Substitutions in a minibinder against TsaB

The target is TsaB from Bacillota, the type 1 dimerization subunit of the tRNA (adenosine(37)-N6)-threonylcarbamoyltransferase complex.

Target sequence: MNILAIDTTSTGLSIALVKGEESHYFTKEIGKSGHSATLMPQIDDMLKSHGVSVQNLDAVAVNVGPGSFTGIRIGVSAMTAIAFATGAKRIAVTSFDLIAHQRGEILAAVDAGHGNLYLAKCRNGKVLETSFCEASDAAKISGAVFTTLNDVGQTLAEVVKEKAQNGEYVNVFEPFYMRKSQAEREKDEV

Starting binder sequence: MKRDDDEDDEEFEEDKFERNFFILYKYVKAALYNMSPGEYKEFMDFIKEFLEAVFEEAEEEEED

Predicted starting complex, target first:
Amino acid sequence: MNILAIDTTSTGLSIALVKGEESHYFTKEIGKSGHSATLMPQIDDMLKSHGVSVQNLDAVAVNVGPGSFTGIRIGVSAMTAIAFATGAKRIAVTSFDLIAHQRGEILAAVDAGHGNLYLAKCRNGKVLETSFCEASDAAKISGAVFTTLNDVGQTLAEVVKEKAQNGEYVNVFEPFYMRKSQAEREKDEV
Amino acid sequence: MKRDDDEDDEEFEEDKFERNFFILYKYVKAALYNMSPGEYKEFMDFIKEFLEAVFEEAEEEEED
Repeated sequence: MNILAIDTTSTGLSIALVKGEESHYFTKEIGKSGHSATLMPQIDDMLKSHGVSVQNLDAVAVNVGPGSFTGIRIGVSAMTAIAFATGAKRIAVTSFDLIAHQRGEILAAVDAGHGNLYLAKCRNGKVLETSFCEASDAAKISGAVFTTLNDVGQTLAEVVKEKAQNGEYVNVFEPFYMRKSQAEREKDEV
Repeated sequence: MKRDDDEDDEEFEEDKFERNFFILYKYVKAALYNMSPGEYKEFMDFIKEFLEAVFEEAEEEEED
């Protein structure tokens, strides 16, 4: 089974290739705006280096967020185009799935910009509930987990392999923005 | 940090953007020959989304 997975939601670029029983991966810091310039060349290099044609992918996977809005769109649109052209199945991963992988009960956190946080209560790799935390309250939070136990690339490979084994596929990649609509300003009442 | 050292220039950065797009196109172009009109429209929506995201990333870089 061949699976290509990417994460473009932060300042790093993570790419993983599951090739049968093997996994190949890396994480590279690329700066704030490097995803659009580097994503496809790095995918191409990964596939070529391990003798995998894009046409032989059984599935593609992408981190749908939360995270960098522009980074999410770049990753989601690229993987959607590949899945459409190849007929590959689709595996959606969230930033919280990666942080919570192989952990017990945690409060996972993702930088939401301007000192704000996207938060999730997670247990045994599953997201139980999510919330948005404004910067003024973010300074009061303790014990939040911002990163994986392992390299993001390694964790991405492990999560997508597990989702494939469990048959956890989606028909459409839907970006997970954790957006604040005008109505969402009332979240402090819920 | 800057990624350039030797003979970097603006054309080198544009070449990376162009290569990024051309690789994606290379992967998908075979499907174009067999698309129905509905599939072609859906595919073009994916390309539009990709291009919009690329332009948004560039705007984030070019702030005043």

All structures and binding outcomes here are computed from modelled interfaces, and none is measured.

The first step, Val28→Phe + Glu42→Lys + Phe50→Leu in the binder, comes out behind the starting design in the prediction. Originally, Val28 in the binder's first helix rests on target Ala85. In its second helix, Glu42 lies against target Phe84 and Phe50 grazes target Ile74, Ser77 and Ala78. The variant has no reliable pose, so crowding by the new ring at 28 is only a guess.

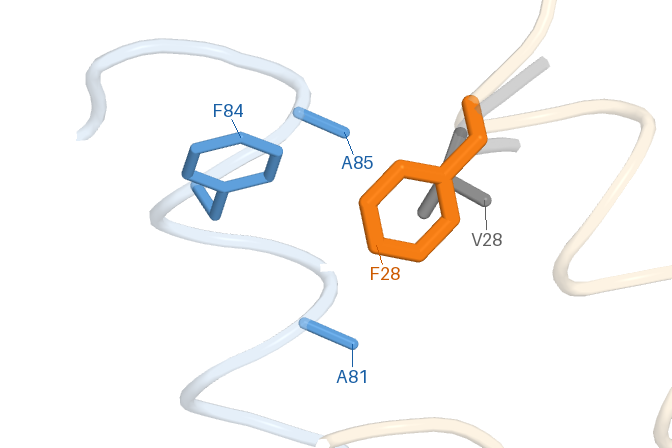
Val28→Phe near target Ala81, Phe84 and Ala85, with the old side chain gray, the new one orange and target residues blue. In every panel, a dashed line is a polar contact in that particular model; the text follows the consensus of the predictions, so the two can differ.

Ala31→Gln + Glu49→Leu + Val54→Lys also comes out behind in the prediction. Leucine cannot keep Glu49's salt bridge to target Arg73, and long polar side chains replace small ones that touched target Ala85 and Ser36. Any of these could contribute, since the model cannot place the variant with confidence.

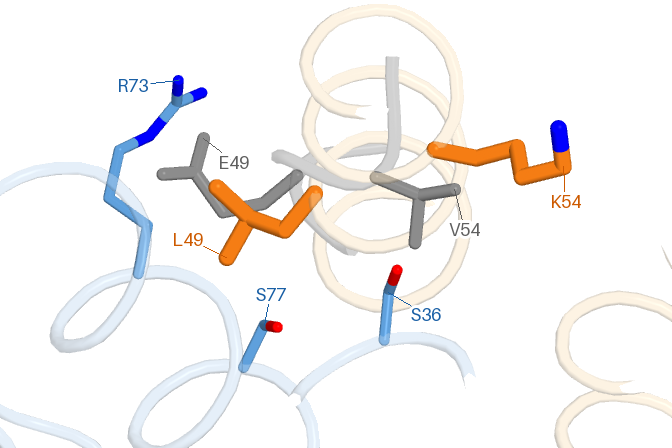
Glu49→Leu + Val54→Lys, overlaid on the earlier pose, with target Ser36, Arg73 and Ser77.

With Tyr27→Ile + Phe46→Trp + Glu49→Trp, the binder falls behind in the prediction. Tyr27 had packed against target Met40, Asp44, Val54 and Ile82 and hydrogen-bonded to Asp44, while Phe46 covered target Thr80 and Phe84. No dependable pose emerges. Isoleucine's shorter reach, tryptophan's bulk and the missing salt bridge at 49 are all possible costs.

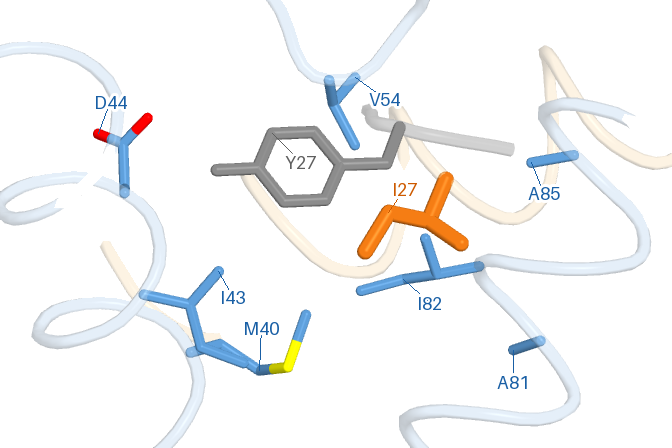
Tyr27→Ile with target Met40, Asp44, Val54 and Ile82.

Lys16→Trp + Ala53→Trp comes out behind in the prediction, again with uncertain placement. Lys16 only brushed target Ala37, but Ala53 sat against target Arg73 and Ile74. A site that suits a methyl group may have no room for an indole ring.

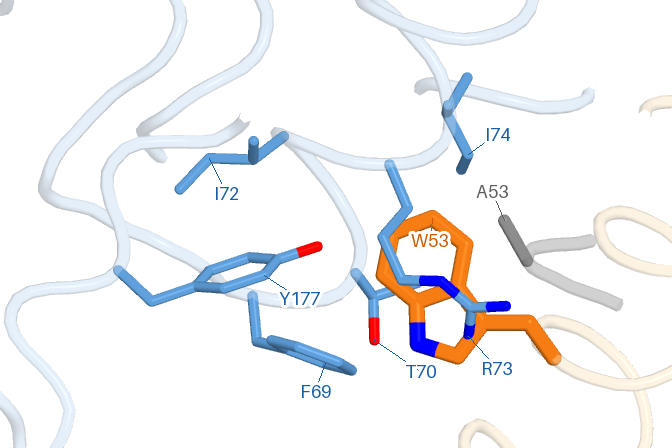
Ala53→Trp, overlaid on the earlier pose, with target Thr70, Arg73 and Ile74.

For Ile23→Gly + Tyr27→Ile + Glu39→Tyr, the prediction puts the variant behind, with no trustworthy pose. Glycine removes the side chain that covered target Met40, Pro41 and Asp44, and it tends to destabilize helices. That is a plausible cost, though Tyr27 is also lost, as is the glutamate beside target Phe84.

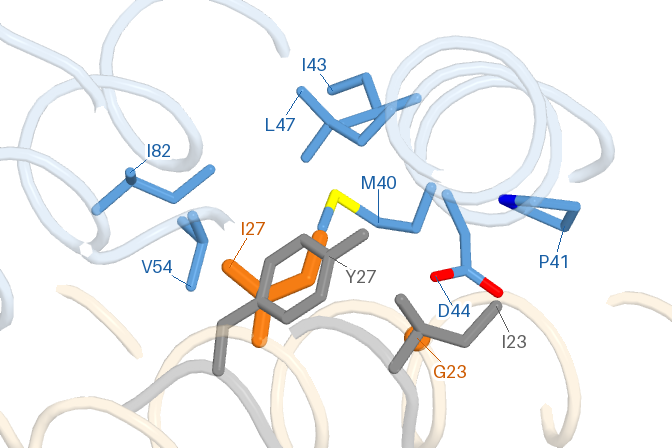
Ile23→Gly + Tyr27→Ile with target Met40, Pro41, Asp44 and Val54.

Ala31→Leu + Phe46→Met + Phe50→Asn lands behind in the prediction and gives no settled pose. The side chain facing target Ala85 grows, and the ring on target Thr80 and Phe84 becomes a flexible chain. Both variants lacking Phe50 have now trailed, so its ring may matter more than its light contacts suggest. The starting design remains the parent sequence, the best so far, on which each step builds.

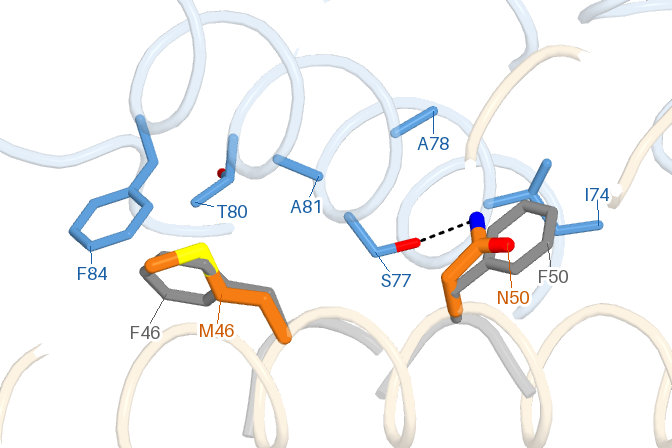
Phe46→Met + Phe50→Asn with target Ile74, Ser77, Thr80 and Phe84.

Tyr27→Met + Val28→Leu + Glu56→Asn comes out ahead in the prediction and becomes the parent sequence. Met27 keeps contact with target Met40, Asp44 and Val54 and reaches Leu47. Leu28 extends from target Ala85 to Val54 and Ile82, and binder Leu24 now meets target Ile82 too. Meanwhile, Tyr27's hydrogen bond disappears, along with the salt bridges from binder Glu56 to target Arg73 and binder Lys26 to target Asp44. Broader nonpolar packing appears to outweigh these losses, though no single substitution can take the credit.

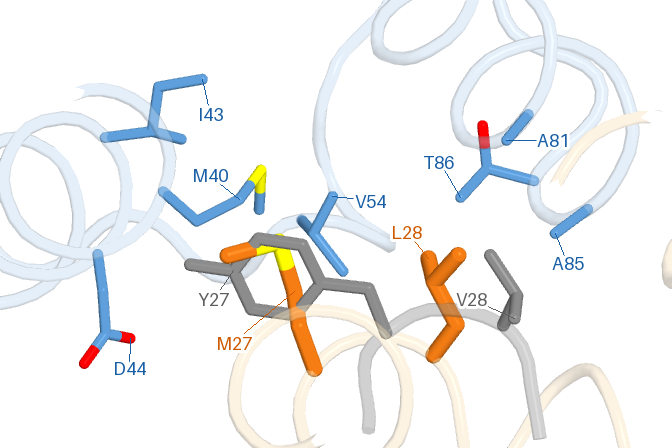
Tyr27→Met + Val28→Leu with target Met40, Asp44, Val54 and Ala85.

Asn20→Gln + Met27→Ala + Phe46→Lys drops far behind in the prediction, without a credible pose. Alanine cannot span Met27's patch, and lysine brings a charge to the largely nonpolar surface of target Thr80, Ala81 and Phe84. Glutamine may also be too long to reproduce Asn20's hydrogen bond to the backbone of target Ser36.

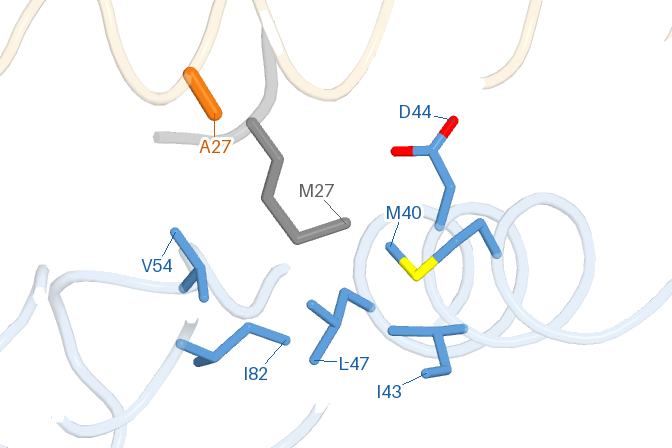
Met27→Ala, overlaid on the earlier pose, with target Met40, Asp44, Leu47 and Val54.

Asn20→Val + Ile23→His + Glu61→Tyr likewise comes out far behind in the prediction, and its pose is unresolved. Valine's side chain cannot hydrogen-bond to target Ser36, histidine is a more polar cover for target Met40 and Pro41, and Glu61's hydrogen bond to target Ser33 may go too. The damage could be cumulative.

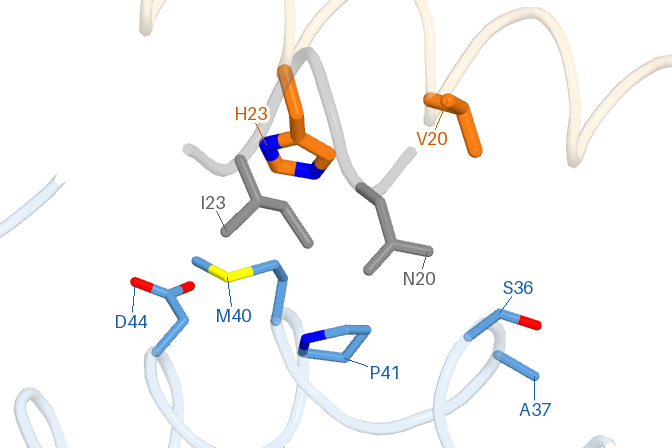
Asn20→Val + Ile23→His, overlaid on the earlier pose, with target Ser36, Met40 and Pro41.

The prediction puts Ala31→Asn + Phe46→Leu ahead, and both are carried forward. Asn31 still touches target Ala85 and adds hydrogen bonds to that residue's backbone and to target Gln55. Leu46 meets the same target residues as phenylalanine did, Thr80, Ala81 and Phe84, so an aromatic ring seems unnecessary. The new hydrogen bonds are the more visible explanation, but the pair changes together.

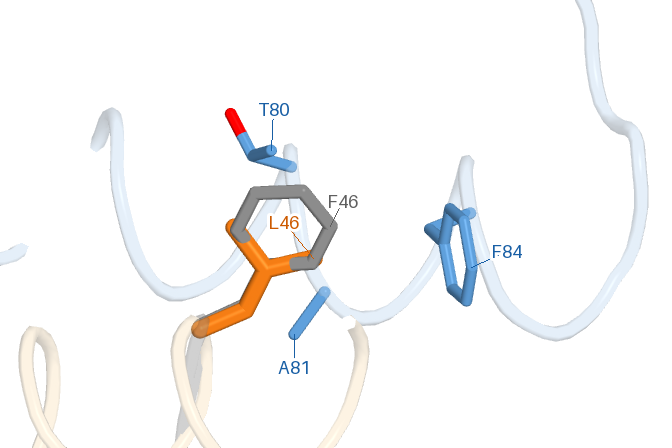
Phe46→Leu with target Thr80, Ala81 and Phe84.

Asn20→His + Glu42→Lys comes out far behind in the prediction. The binder adopts a different pose, in which neither new residue holds a steady target contact. Position 20 thus loses target Ser36 and Met40, and position 42 loses target Phe84. Lys42 also appeared in the first step, which makes the charge reversal a suspect.

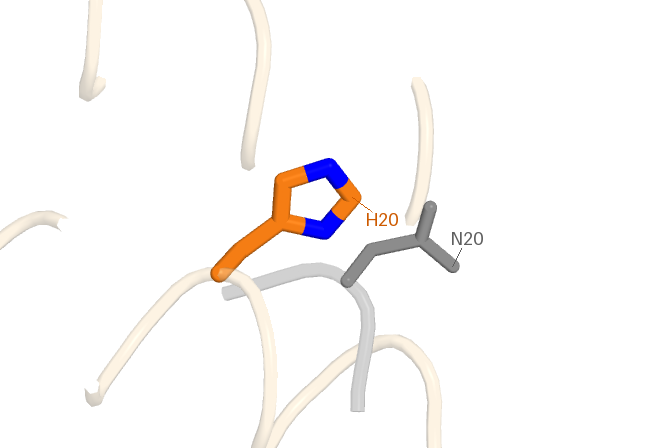
Asn20→His, with the old binder overlaid on the new pose and no target residue near enough to draw.

Asn20→His + Asn31→Val + Glu61→Gln is behind in the prediction, by a smaller margin. Here His20 does bond to target Ser36's backbone, so histidine alone need not displace the binder. Gln61 gains hydrogen bonds to the backbone of target Lys32 and Ser33. However, Val31 touches target Gln55 and Ala85 without asparagine's hydrogen bonds, and binder Leu28 loses target Ile82. Those losses may explain the setback.

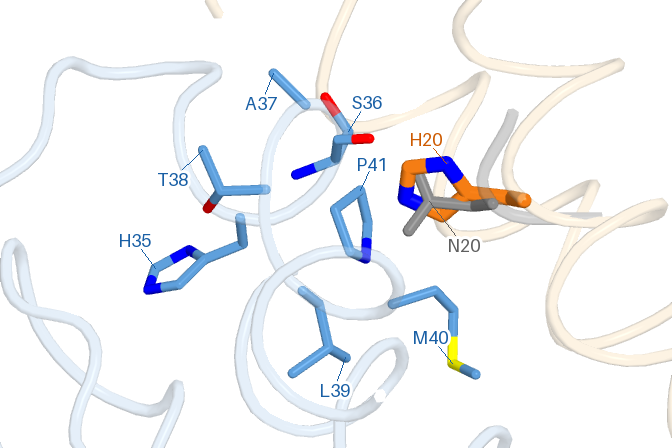
Asn20→His with target Ser36, Ala37 and Met40.

Glu14→Arg + Lys16→His comes out level in the prediction, so the parent sequence stays. Position 14 has no lasting target contact with either side chain, and histidine touches target Ala37 just as lysine did.

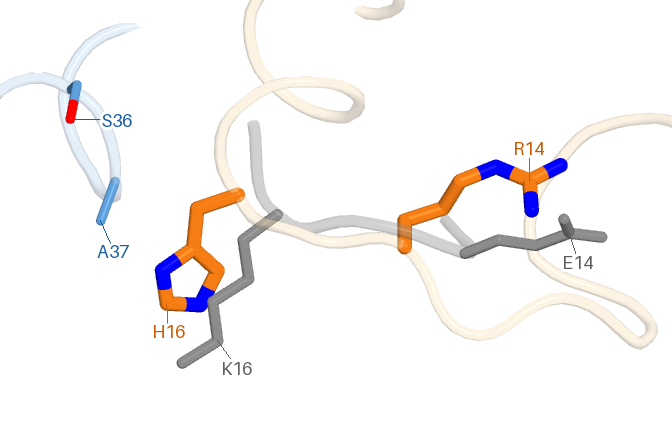
Glu14→Arg + Lys16→His with target Ser36 and Ala37.

Asn20→Ser + Phe43→Trp + Asn56→Ser moves ahead in the prediction and becomes the parent sequence. Ser20 keeps the hydrogen bond to target Ser36's backbone, though not the one to Met40's. Trp43 gives up target Ala85 but still packs against Ala81 and Phe84, and its ring NH bonds to Ala81's backbone, which phenylalanine cannot do. Ser56 hydrogen-bonds to target Arg73, which asparagine only skimmed, and binder Asn31 gains contact with target Thr86. The gain may be shared among these changes.

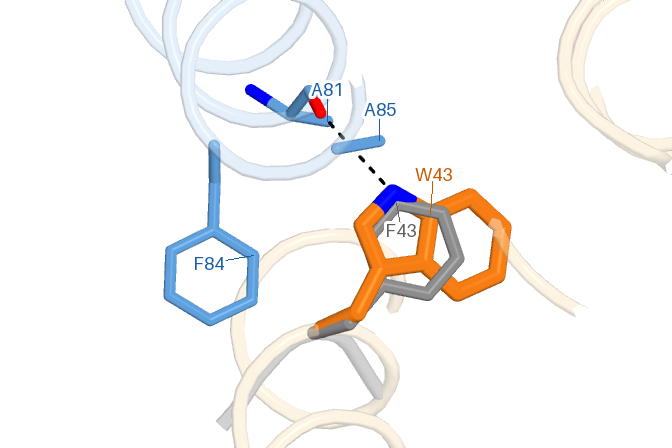
Phe43→Trp with target Ala81, Phe84 and Ala85.

Lys16→His + Val54→Leu comes out ahead in the prediction, and both are kept. The longer Leu54 retains target Ser36 and reaches the nonpolar Ile74. His16 lies against target Ser36 and Ala37, and binder Glu39 regains contact with target Phe84. His16 brought no gain alongside Arg14, which points toward the leucine or the combination.

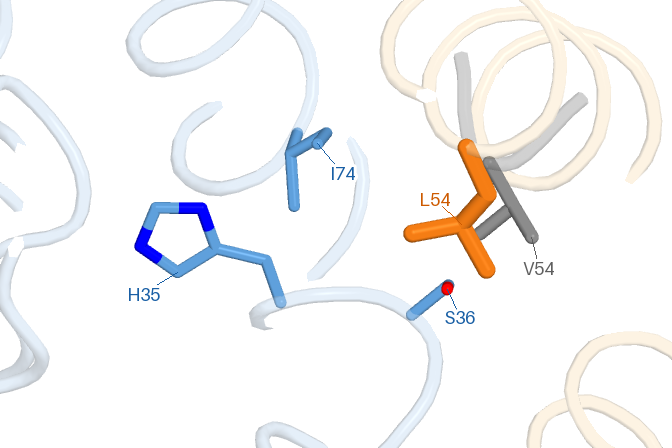
Val54→Leu with target His35, Ser36 and Ile74.

With Leu46→Met + Leu54→Met, the prediction is about level, and the parent sequence is unchanged. Met46 covers the same target residues as leucine, Thr80, Ala81 and Phe84. Met54 loses target Ile74 and binder His16 loses target Ser36, at no evident cost. Those contacts alone therefore do not explain the previous gain.

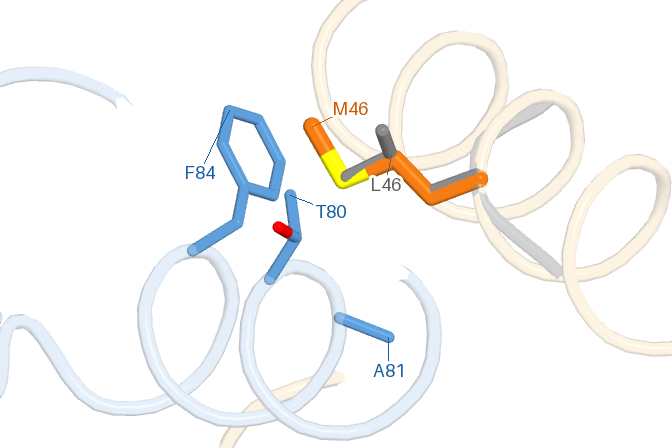
Leu46→Met with target Thr80, Ala81 and Phe84.

The best design overall is the one produced by Lys16→His + Val54→Leu. It comes out far ahead of the start in the prediction, with a confidently modelled interface.

Final binder sequence: MKRDDDEDDEEFEEDHFERSFFILYKMLKANLYNMSPGEYKEWMDLIKEFLEALFSEAEEEEED

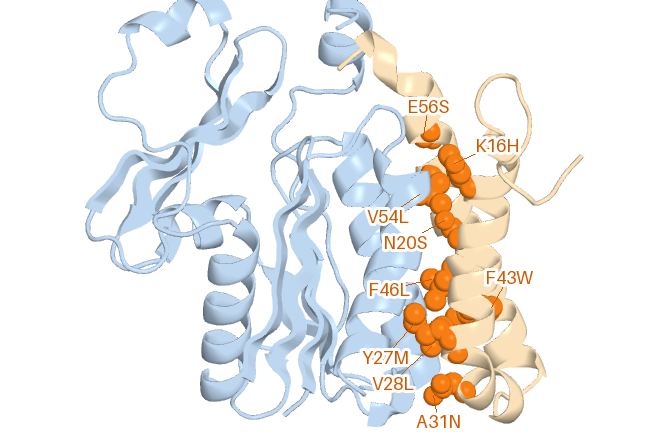
The final complex, with the target pale blue, the binder pale orange and side chains that differ from the start as orange spheres.

Against this target, the predictions favor nonpolar packing edged with hydrogen bonds. On the binder's first helix, Ile23, Leu24, Met27 and Leu28 cover the surface around target Met40, Leu47, Val54 and Ile82. Position 20 suits a small polar residue that bonds to target Ser36's backbone, and position 31 suits asparagine, bridging target Gln55 and Ala85.

On the second helix, the predictions favor tryptophan at 43 and leucine or methionine at 46 against target Ala81 and Phe84, with phenylalanine at 50, alanine at 53 and leucine or methionine at 54. Glu49 and Ser56 engage target Arg73, while Glu57 bonds to the backbone of target His35 and Ser36.

Variants with glycine at 23, isoleucine or alanine at 27, tryptophan at 53, lysine at 42, 46 or 54, or a replacement for Glu49 or Phe50 all fall behind in the prediction. These substitutions are best avoided, though none was tried alone.